# Shaping a minibinder against a MarR family protein

The target is a MarR family protein from Noviherbaspirillum, possibly just one domain of it. The site is a largely helical surface with short loops alongside, and the binder is a 94-residue minibinder with four helices.

Target sequence: MQQNYIPDEVKQFILGTIPSVPFLEAMLLIRAKAEHPWDGSRLAKRLYMTERAATDVLNQLHQAGLTKEIEGLPGFHCYAPSKPGVAVIIDQLASTYAQHLVEISNLIHSANMHGPVTSTASAATGKIGK

Starting binder: QSEEDEELNEIVREYKKAIDEAIKEEPEDEEEEEEEDKEVEKALEEFVKKHGKRIERLVKSSKRLREIVERFIFRRRRIGIDLFRRLLRRRRRR

The two are predicted to dock like this:
């Protein structure tokens, strides 16, 4: 039964690739509507975030190799996982997330509190825990 | 513990479903955007009516569960703030 477990491949993908819940939800939304072009404005409206945050998420998705820019439509992206097997892992993540919203959110939130800041802390040790 | 996490998963799933059903298509102009906002507010009011007691109990039971509720429900800025204040208002009043 999958409802009580996060598959190891999915967990590793989350820890290595997904920096935030907005990133995860944007990824799954773009996957679900793979033929639709997405820009920061469309994504922001659908996910109820600012245009700046949505543009940052789109850039993160592109840098992670999960979307591609659409030729002839600057600023628009579509679903395009570039590495072999990643599409299958994302399918598993979509199913796991639907059953374990809280658990996956906790995993992402925990990693986001510690990992991103620690990884870039060579410049400063900001106060994040407050 | 595990039962509370399962309960939260159900609540959050219902929340996301309620919001997703209220947002069918992108609004074409400001009037459609305002009507969509009204539909979202109506869906949230129905959601709070249905699940408010459960949410209140979970939020009171642990700080961890409160943070999870805030993460999912509060993420929608305009409406999440009002819902959050309602859930916390009872906690802060003496």

All structures and binding outcomes here are computed, not measured.

At the start, the binder's helices 1 and 3 meet target Leu101 and Val102, its Lys16 and Arg75 pair with target Glu25, and its loops touch target Tyr48. Each step changes the binder and is compared with the reference, the best design so far. Changes carry forward only when the variant becomes the reference.

## Along helix 3

Problem 1: Do Arg64Ser, Glu67Arg and Arg77Pro do anything to binding?

Solution: Yes, they are predicted to strengthen it, and this becomes the reference. Glu67 had no steady partner, whereas Arg67 hydrogen-bonds to target Asn106 and His109. Position 64 still grazes target Asn106, and position 77 loses its faint touch on target Thr50. Arginine's reach may help, but the pose also shifts, and no single change can take the credit.

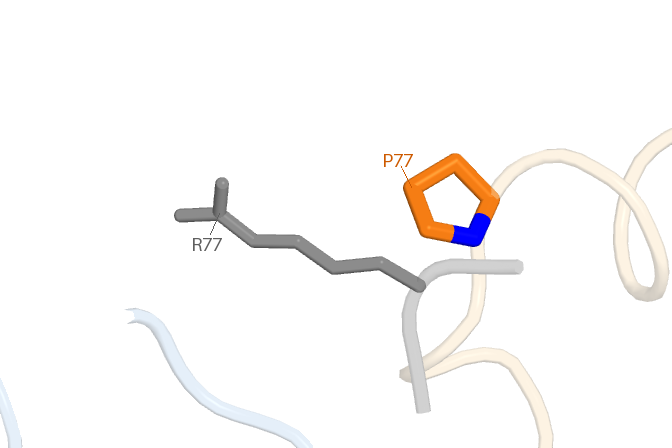
Arg77Pro, with the old binder laid onto the new pose and no target residue close enough to draw; close-ups show old side chains in gray, new in orange and target residues in blue. Throughout, dashed lines are the polar contacts of just the one model drawn; the discussion ignores those that don't recur across predictions.

Problem 2: What happens to binding with Glu70Met?

Solution: It likely stays put, and the reference stands. The pose moves, but neither side chain holds a steady contact with the target.

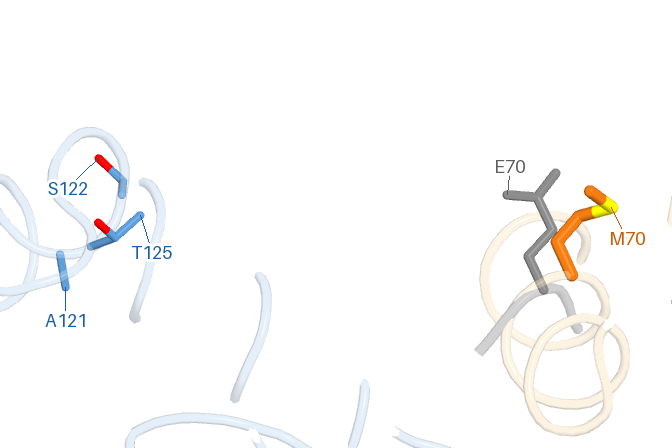
Glu70Met with target Ala121, Ser122 and Thr125.

Problem 3: A colleague thinks the variant with Leu65Met, Arg71Lys and Leu88Met binds more poorly. Is that true?

Solution: Yes, the prediction agrees. In a shifted pose, position 65 no longer rests against target Val102, nor position 71 against target Val21. Position 88 makes no steady contact either way. Similar chemistry apparently does not guarantee a similar fit.

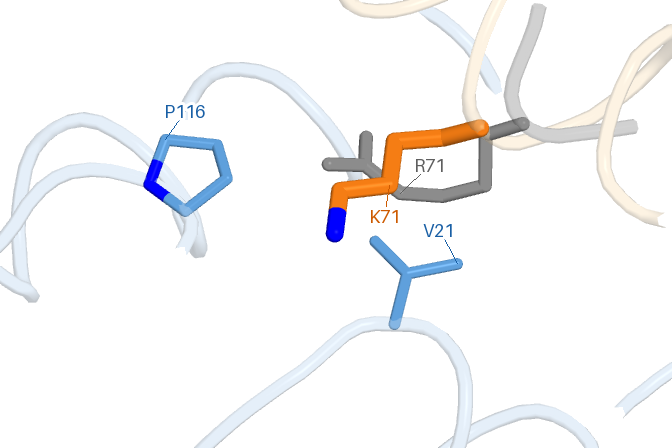
Arg71Lys with target Val21 and Pro116.

## Helix 1 and the target's Gln99 to Glu103

Problem 4: Is the variant with Asn9Tyr, Val59Leu and Phe72Tyr going to bind worse?

Solution: Yes, far worse in the model, which cannot place it confidently. In the reference, Asn9 hydrogen-bonds to target Glu103 and the backbone of target Gln99, Leu101 and Val102. A bulky ring probably cannot replace that small amide. However, Phe72 also lay against target Val21, Glu25 and Leu101, so its change may contribute. Val59 had no steady contact.

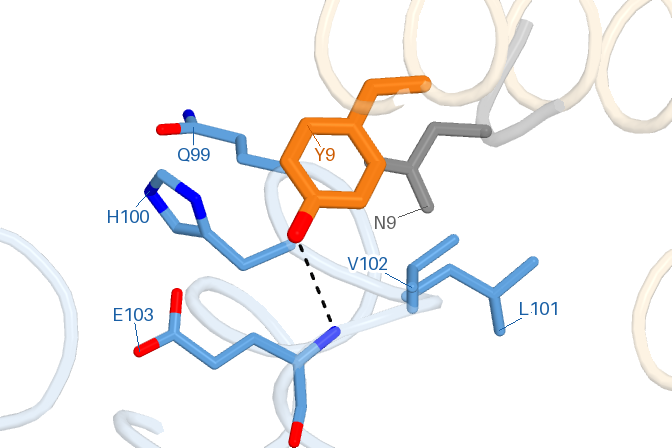
Asn9Tyr with target Gln99, His100, Leu101, Val102 and Glu103.

Problem 5: Which way does binding move with Asp5Glu, Ser64Glu and Arg67Glu?

Solution: Downward, by prediction. Glu5 loses the packing on target Val102 while staying near the like charge of target Glu103. Positions 64 and 67 let go of target Asn106, and 67 also of His109. As the pose shifts, the binder's Asn9 loses some of its bonds too.

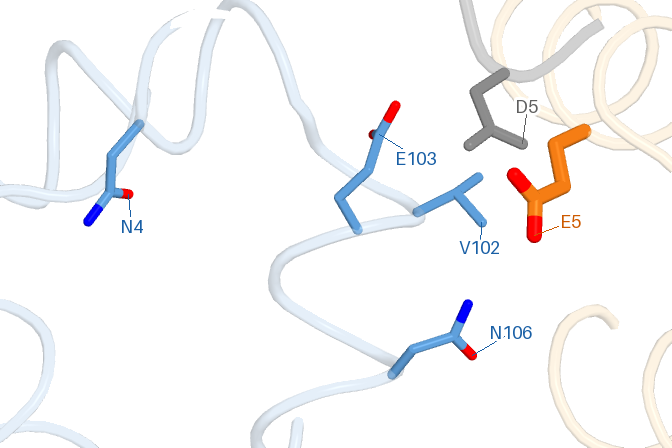
Asp5Glu with target Asn4, Val102, Glu103 and Asn106.

## Around the target's Glu25, Tyr48 and Leu101

Problem 6: Do Phe72Gln, Arg75Leu and Leu88Trp affect binding at all?

Solution: Yes, they are expected to weaken it, and no reliable pose emerges. The changes remove the Phe72 ring from beside target Leu101 and the Arg75 side chain from target Tyr48, while enlarging a residue with no steady target contact. This step cannot separate their effects.

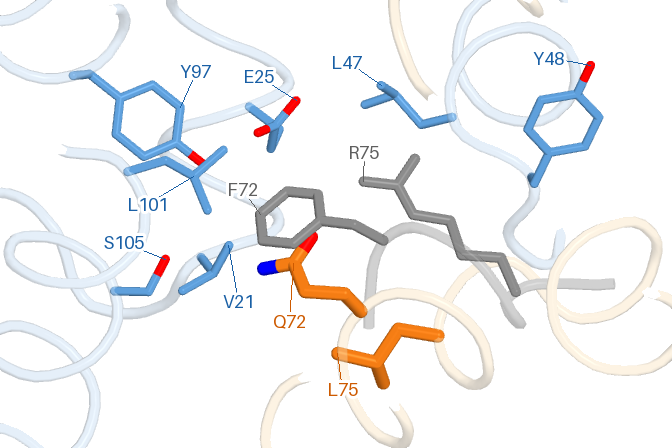
Phe72Gln and Arg75Leu, laid onto the earlier pose, with target Val21, Glu25, Leu47, Tyr48, Tyr97, Leu101 and Ser105.

Problem 7: What becomes of binding with Val59Ile, Lys60Asp, Arg75Glu and Leu88Tyr?

Solution: It likely drops sharply, and the pose is uncertain. Only Arg75 had a steady target contact, with Tyr48. An acid here might be repelled by nearby target Glu25, though the other changes could also disturb the binder's fold.

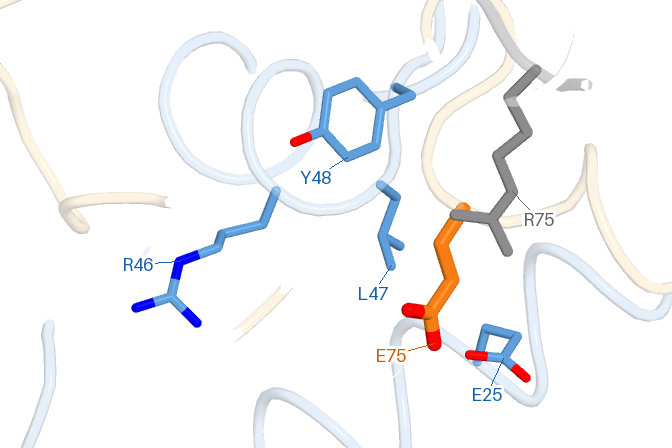
Arg75Glu, laid onto the earlier pose, with target Glu25, Arg46, Leu47 and Tyr48.

Problem 8: Is my colleague right that Asn9Leu, Glu25His and Arg67Lys make a poorer binder?

Solution: Yes, a much poorer one by prediction, with no trustworthy pose. Leucine is close to asparagine in size, but its side chain cannot hydrogen-bond. The variant also alters the binder's Glu25, which paired with target Lys33, and Arg67, which bonded to target Asn106 and His109. All three are suspects.

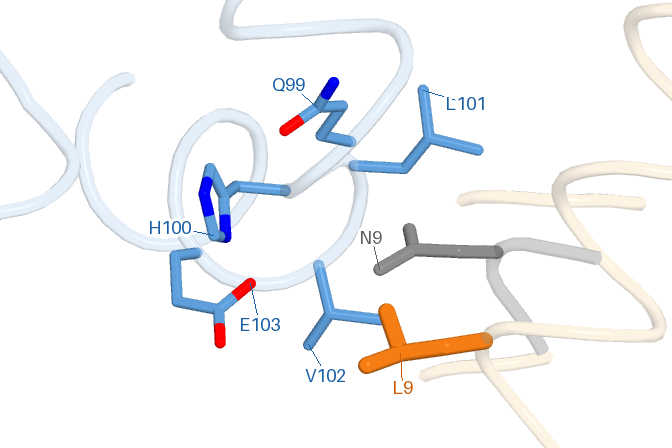
Asn9Leu with target Gln99, His100, Leu101, Val102 and Glu103.

Problem 9: Will Phe72Gln alone bind worse?

Solution: No, it is predicted to bind better and becomes the reference. Phenylalanine only packed against target Val21, Glu25 and Leu101. In a shifted pose, glutamine keeps the Leu101 contact and hydrogen-bonds to target Glu25 and Tyr97. An amide seems to suit this partly polar spot, which points to Arg75Leu, Leu88Trp or the combination as the trouble in step 6.

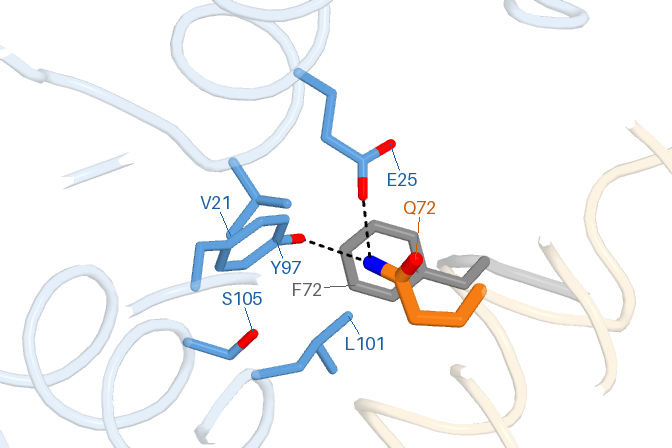
Phe72Gln with target Val21, Glu25, Tyr97, Leu101 and Ser105.

## The loops and the binder's N-terminal end

Problem 10: In which direction do Glu36Val, Leu44Gln and Arg76Gly move binding?

Solution: Upward in the model, giving a new reference. Gln44 gains a hydrogen bond to target Tyr48 where leucine had no steady contact. Gly76 only brushes that ring, which arginine lay against, and position 36 stays clear. Elsewhere, the binder's Glu26 engages target Lys33 and His36, and Ile23 meets target Arg46. These gains seem to outweigh Gln72 losing target Glu25 and Leu101.

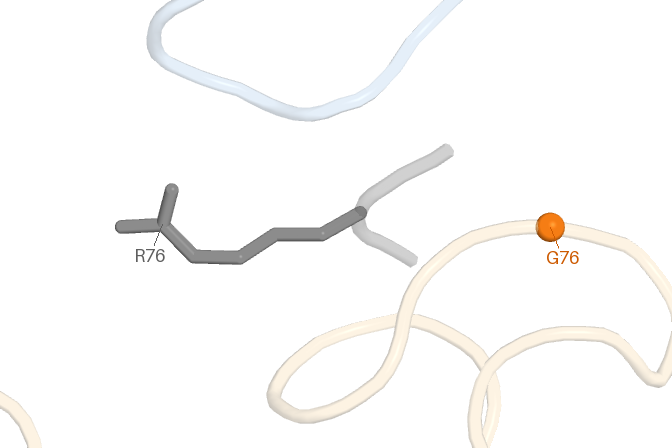
Arg76Gly, with the old binder laid onto the new pose and no target residue close enough to draw.

Problem 11: Do Asp5Glu, Leu8Tyr and Arg67Thr make any difference?

Solution: Yes, predicted binding is far weaker, with no dependable pose. Asp5 and Leu8 both sat against target Val102, and Arg67 against target His109. Two larger side chains may crowd the valine, though the changes are not separated.

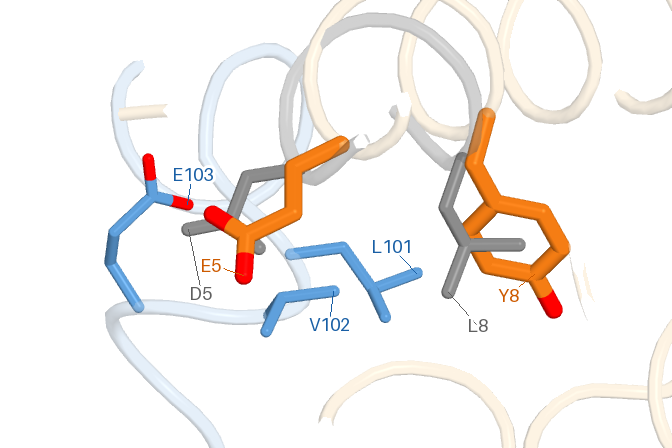
Asp5Glu and Leu8Tyr with target Leu101, Val102 and Glu103.

Problem 12: What happens with Asp5Ile, Ile19Tyr and Glu26Ser?

Solution: Binding likely falls a long way. Ile5 packs against target Val102 and Glu103 without the charge conflict, and Tyr19 reaches target Tyr48 and the Arg46 backbone. But the pose shifts, and Ser26 loses everything glutamate had: salt bridges to target Lys33 and Arg46, plus packing with His36 and Trp38. That loss is the most plausible cause.

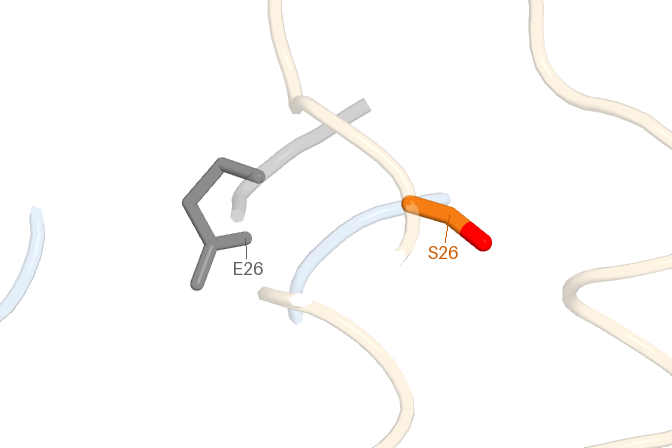
Glu26Ser, with the old binder laid onto the new pose and no target residue close enough to draw.

Problem 13: My colleague expects poorer binding from Ser2Lys, Glu4Asn, Glu46Arg and Arg78Lys. Does that hold?

Solution: No, computed binding is stronger, and this becomes the reference. Of the four positions, only 2 gains a contact, a faint one with target Gln3. Elsewhere, the binder's Asp37 bonds to target Tyr48 and Arg67 to target Asn106, so the benefit may be indirect.

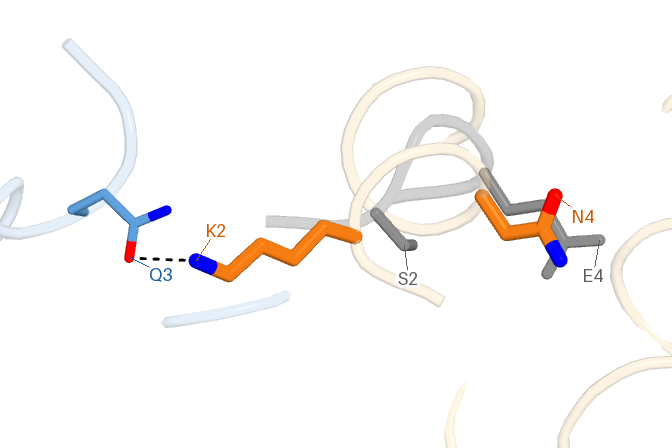
Ser2Lys and Glu4Asn with target Gln3.

Problem 14: Is the variant with Glu6Arg, Glu26Asp and Ile73Ser going to bind worse?

Solution: Yes, much worse by prediction, and its placement is unreliable. Only Glu26 had steady target contacts. Aspartate keeps the charge but is one carbon shorter, perhaps too short to bridge target Lys33 and Arg46. Losing Ile73 could also loosen the binder's fold.

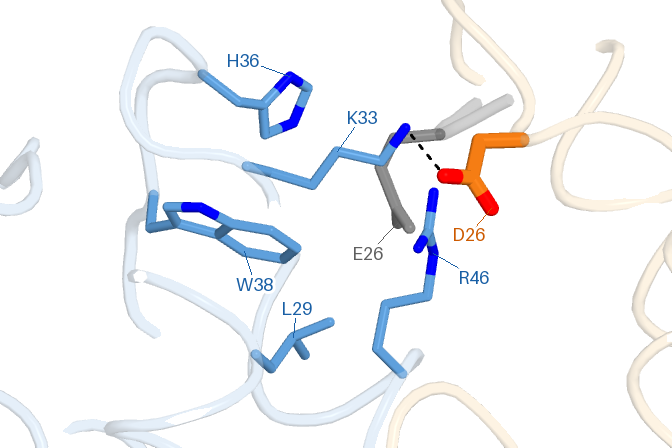
Glu26Asp with target Leu29, Lys33, His36, Trp38 and Arg46.

## Across the binder's helices

Problem 15: Which way does binding go with Phe47Ile, Glu70Tyr and Arg94Gln?

Solution: Upward, as modelled, and the variant becomes the reference. None of these positions steadily touches the target before or after, so their contacts do not explain it. Elsewhere, Asn9 and Arg13 gain bonds to the target's backbone and Gln72 regains target Glu25, while bonds to target Ser105 and Asn106 disappear.

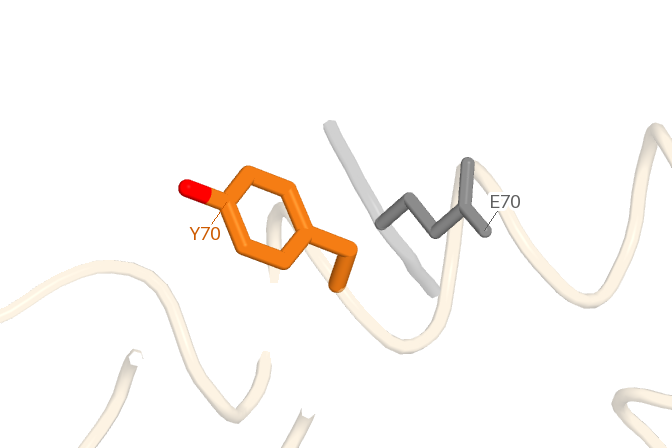
Glu70Tyr, with no target residue close enough to draw.

Problem 16: Does Arg13Val do anything to binding?

Solution: Yes, it is predicted to weaken it. Arginine packs against target Ala98 and Gln99 and hydrogen-bonds to their backbone, while valine only grazes Ala98. This single change suggests the position needs a long hydrogen-bond donor.

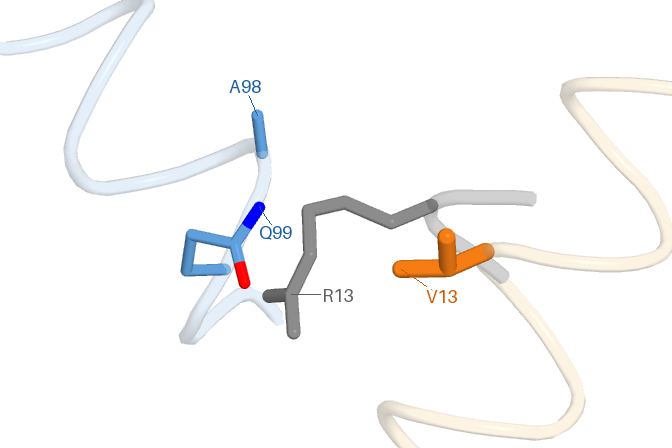
Arg13Val with target Ala98 and Gln99.

Problem 17: What happens to binding with Lys17Glu?

Solution: It likely holds level, and the reference stays. Neither residue has a steady target partner, which may explain why the charge reversal is tolerated, although the binder's Arg13 loses some contacts.

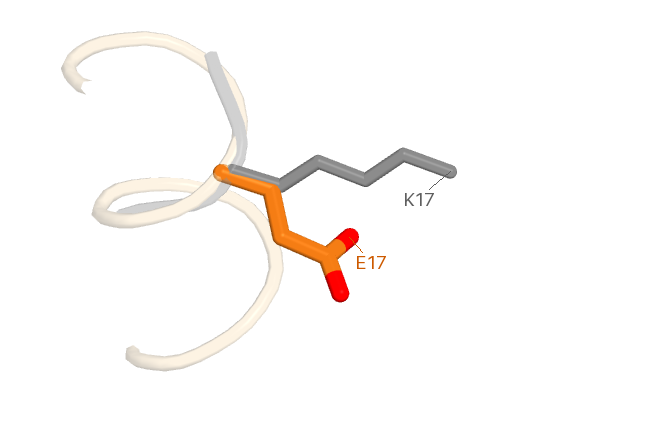
Lys17Glu, with no target residue close enough to draw.

Problem 18: Is a colleague right to expect poorer binding from Val59Ile?

Solution: No, predicted binding is comparable, and the reference is kept. Neither side chain engages the target. This hints that Val59Ile was not the problem in step 7, though the reference has changed since.

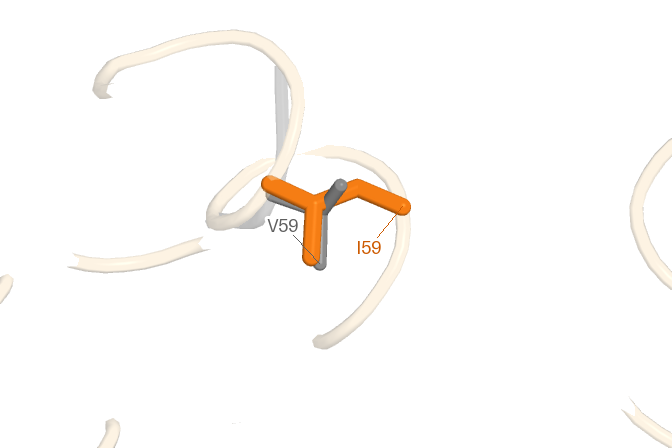
Val59Ile, with no target residue close enough to draw.

Problem 19: Will Arg67Ala bind worse?

Solution: No, about equally in the model, leaving the reference in place. By now Arg67 has no steady target contact, and alanine makes none. Its earlier bonds apparently depended on the surrounding design.

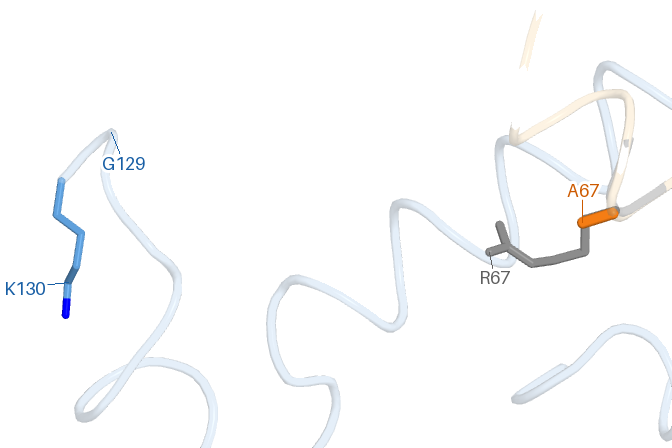
Arg67Ala with target Gly129 and Lys130.

## What this target wants

The best design comes from step 15, carrying the changes of steps 1, 9, 10, 13 and 15. It has a confidently modelled interface and is predicted to bind far better than the start.

Final binder: QKENDEELNEIVREYKKAIDEAIKEEPEDEEEEEEVDKEVEKAQERIVKKHGKRIERLVKSSKSLRRIVYRQIFRGPKIGIDLFRRLLRRRRRQ

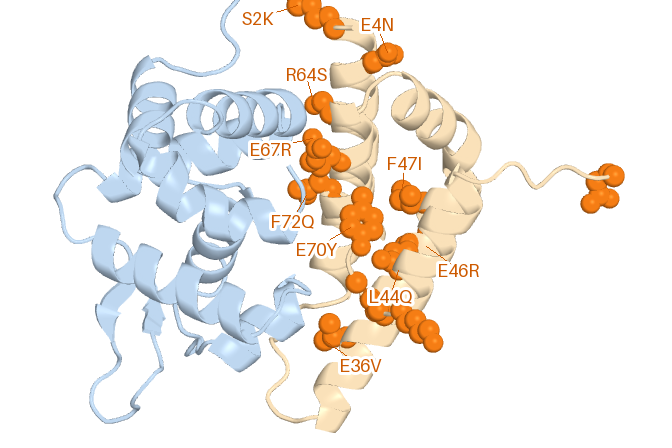
The whole final complex, with the target pale blue, the binder pale orange and side chains that differ from the start as orange spheres.

The predictions favor hydrogen-bond donors facing the target's backbone from Ala98 to Val102: a compact asparagine at binder position 9 and a long arginine at 13. Beside them, the binder's aliphatic Leu8, Val12, Leu65 and Ile68 cover target Leu101 and Val102. Glutamine is preferred to phenylalanine at 72, where it bonds to target Glu25 and Tyr97, and the binder's Lys16 supplies a countercharge for that glutamate.

On the other flank, the models favor a full-length glutamate at 26 between target Lys33 and Arg46. The binder's Glu33 pairs with target Lys45, and its Asp37, Val40 and Pro77 surround target Tyr48.

Avoid a short hydrophobic residue at 13. Be wary of replacing Asn9 or Arg75, shortening Glu26 or crowding target Val102, though those warnings rest on grouped changes. Positions 17, 59, 67 and 70 each tolerate the single change tried there, with little predicted effect.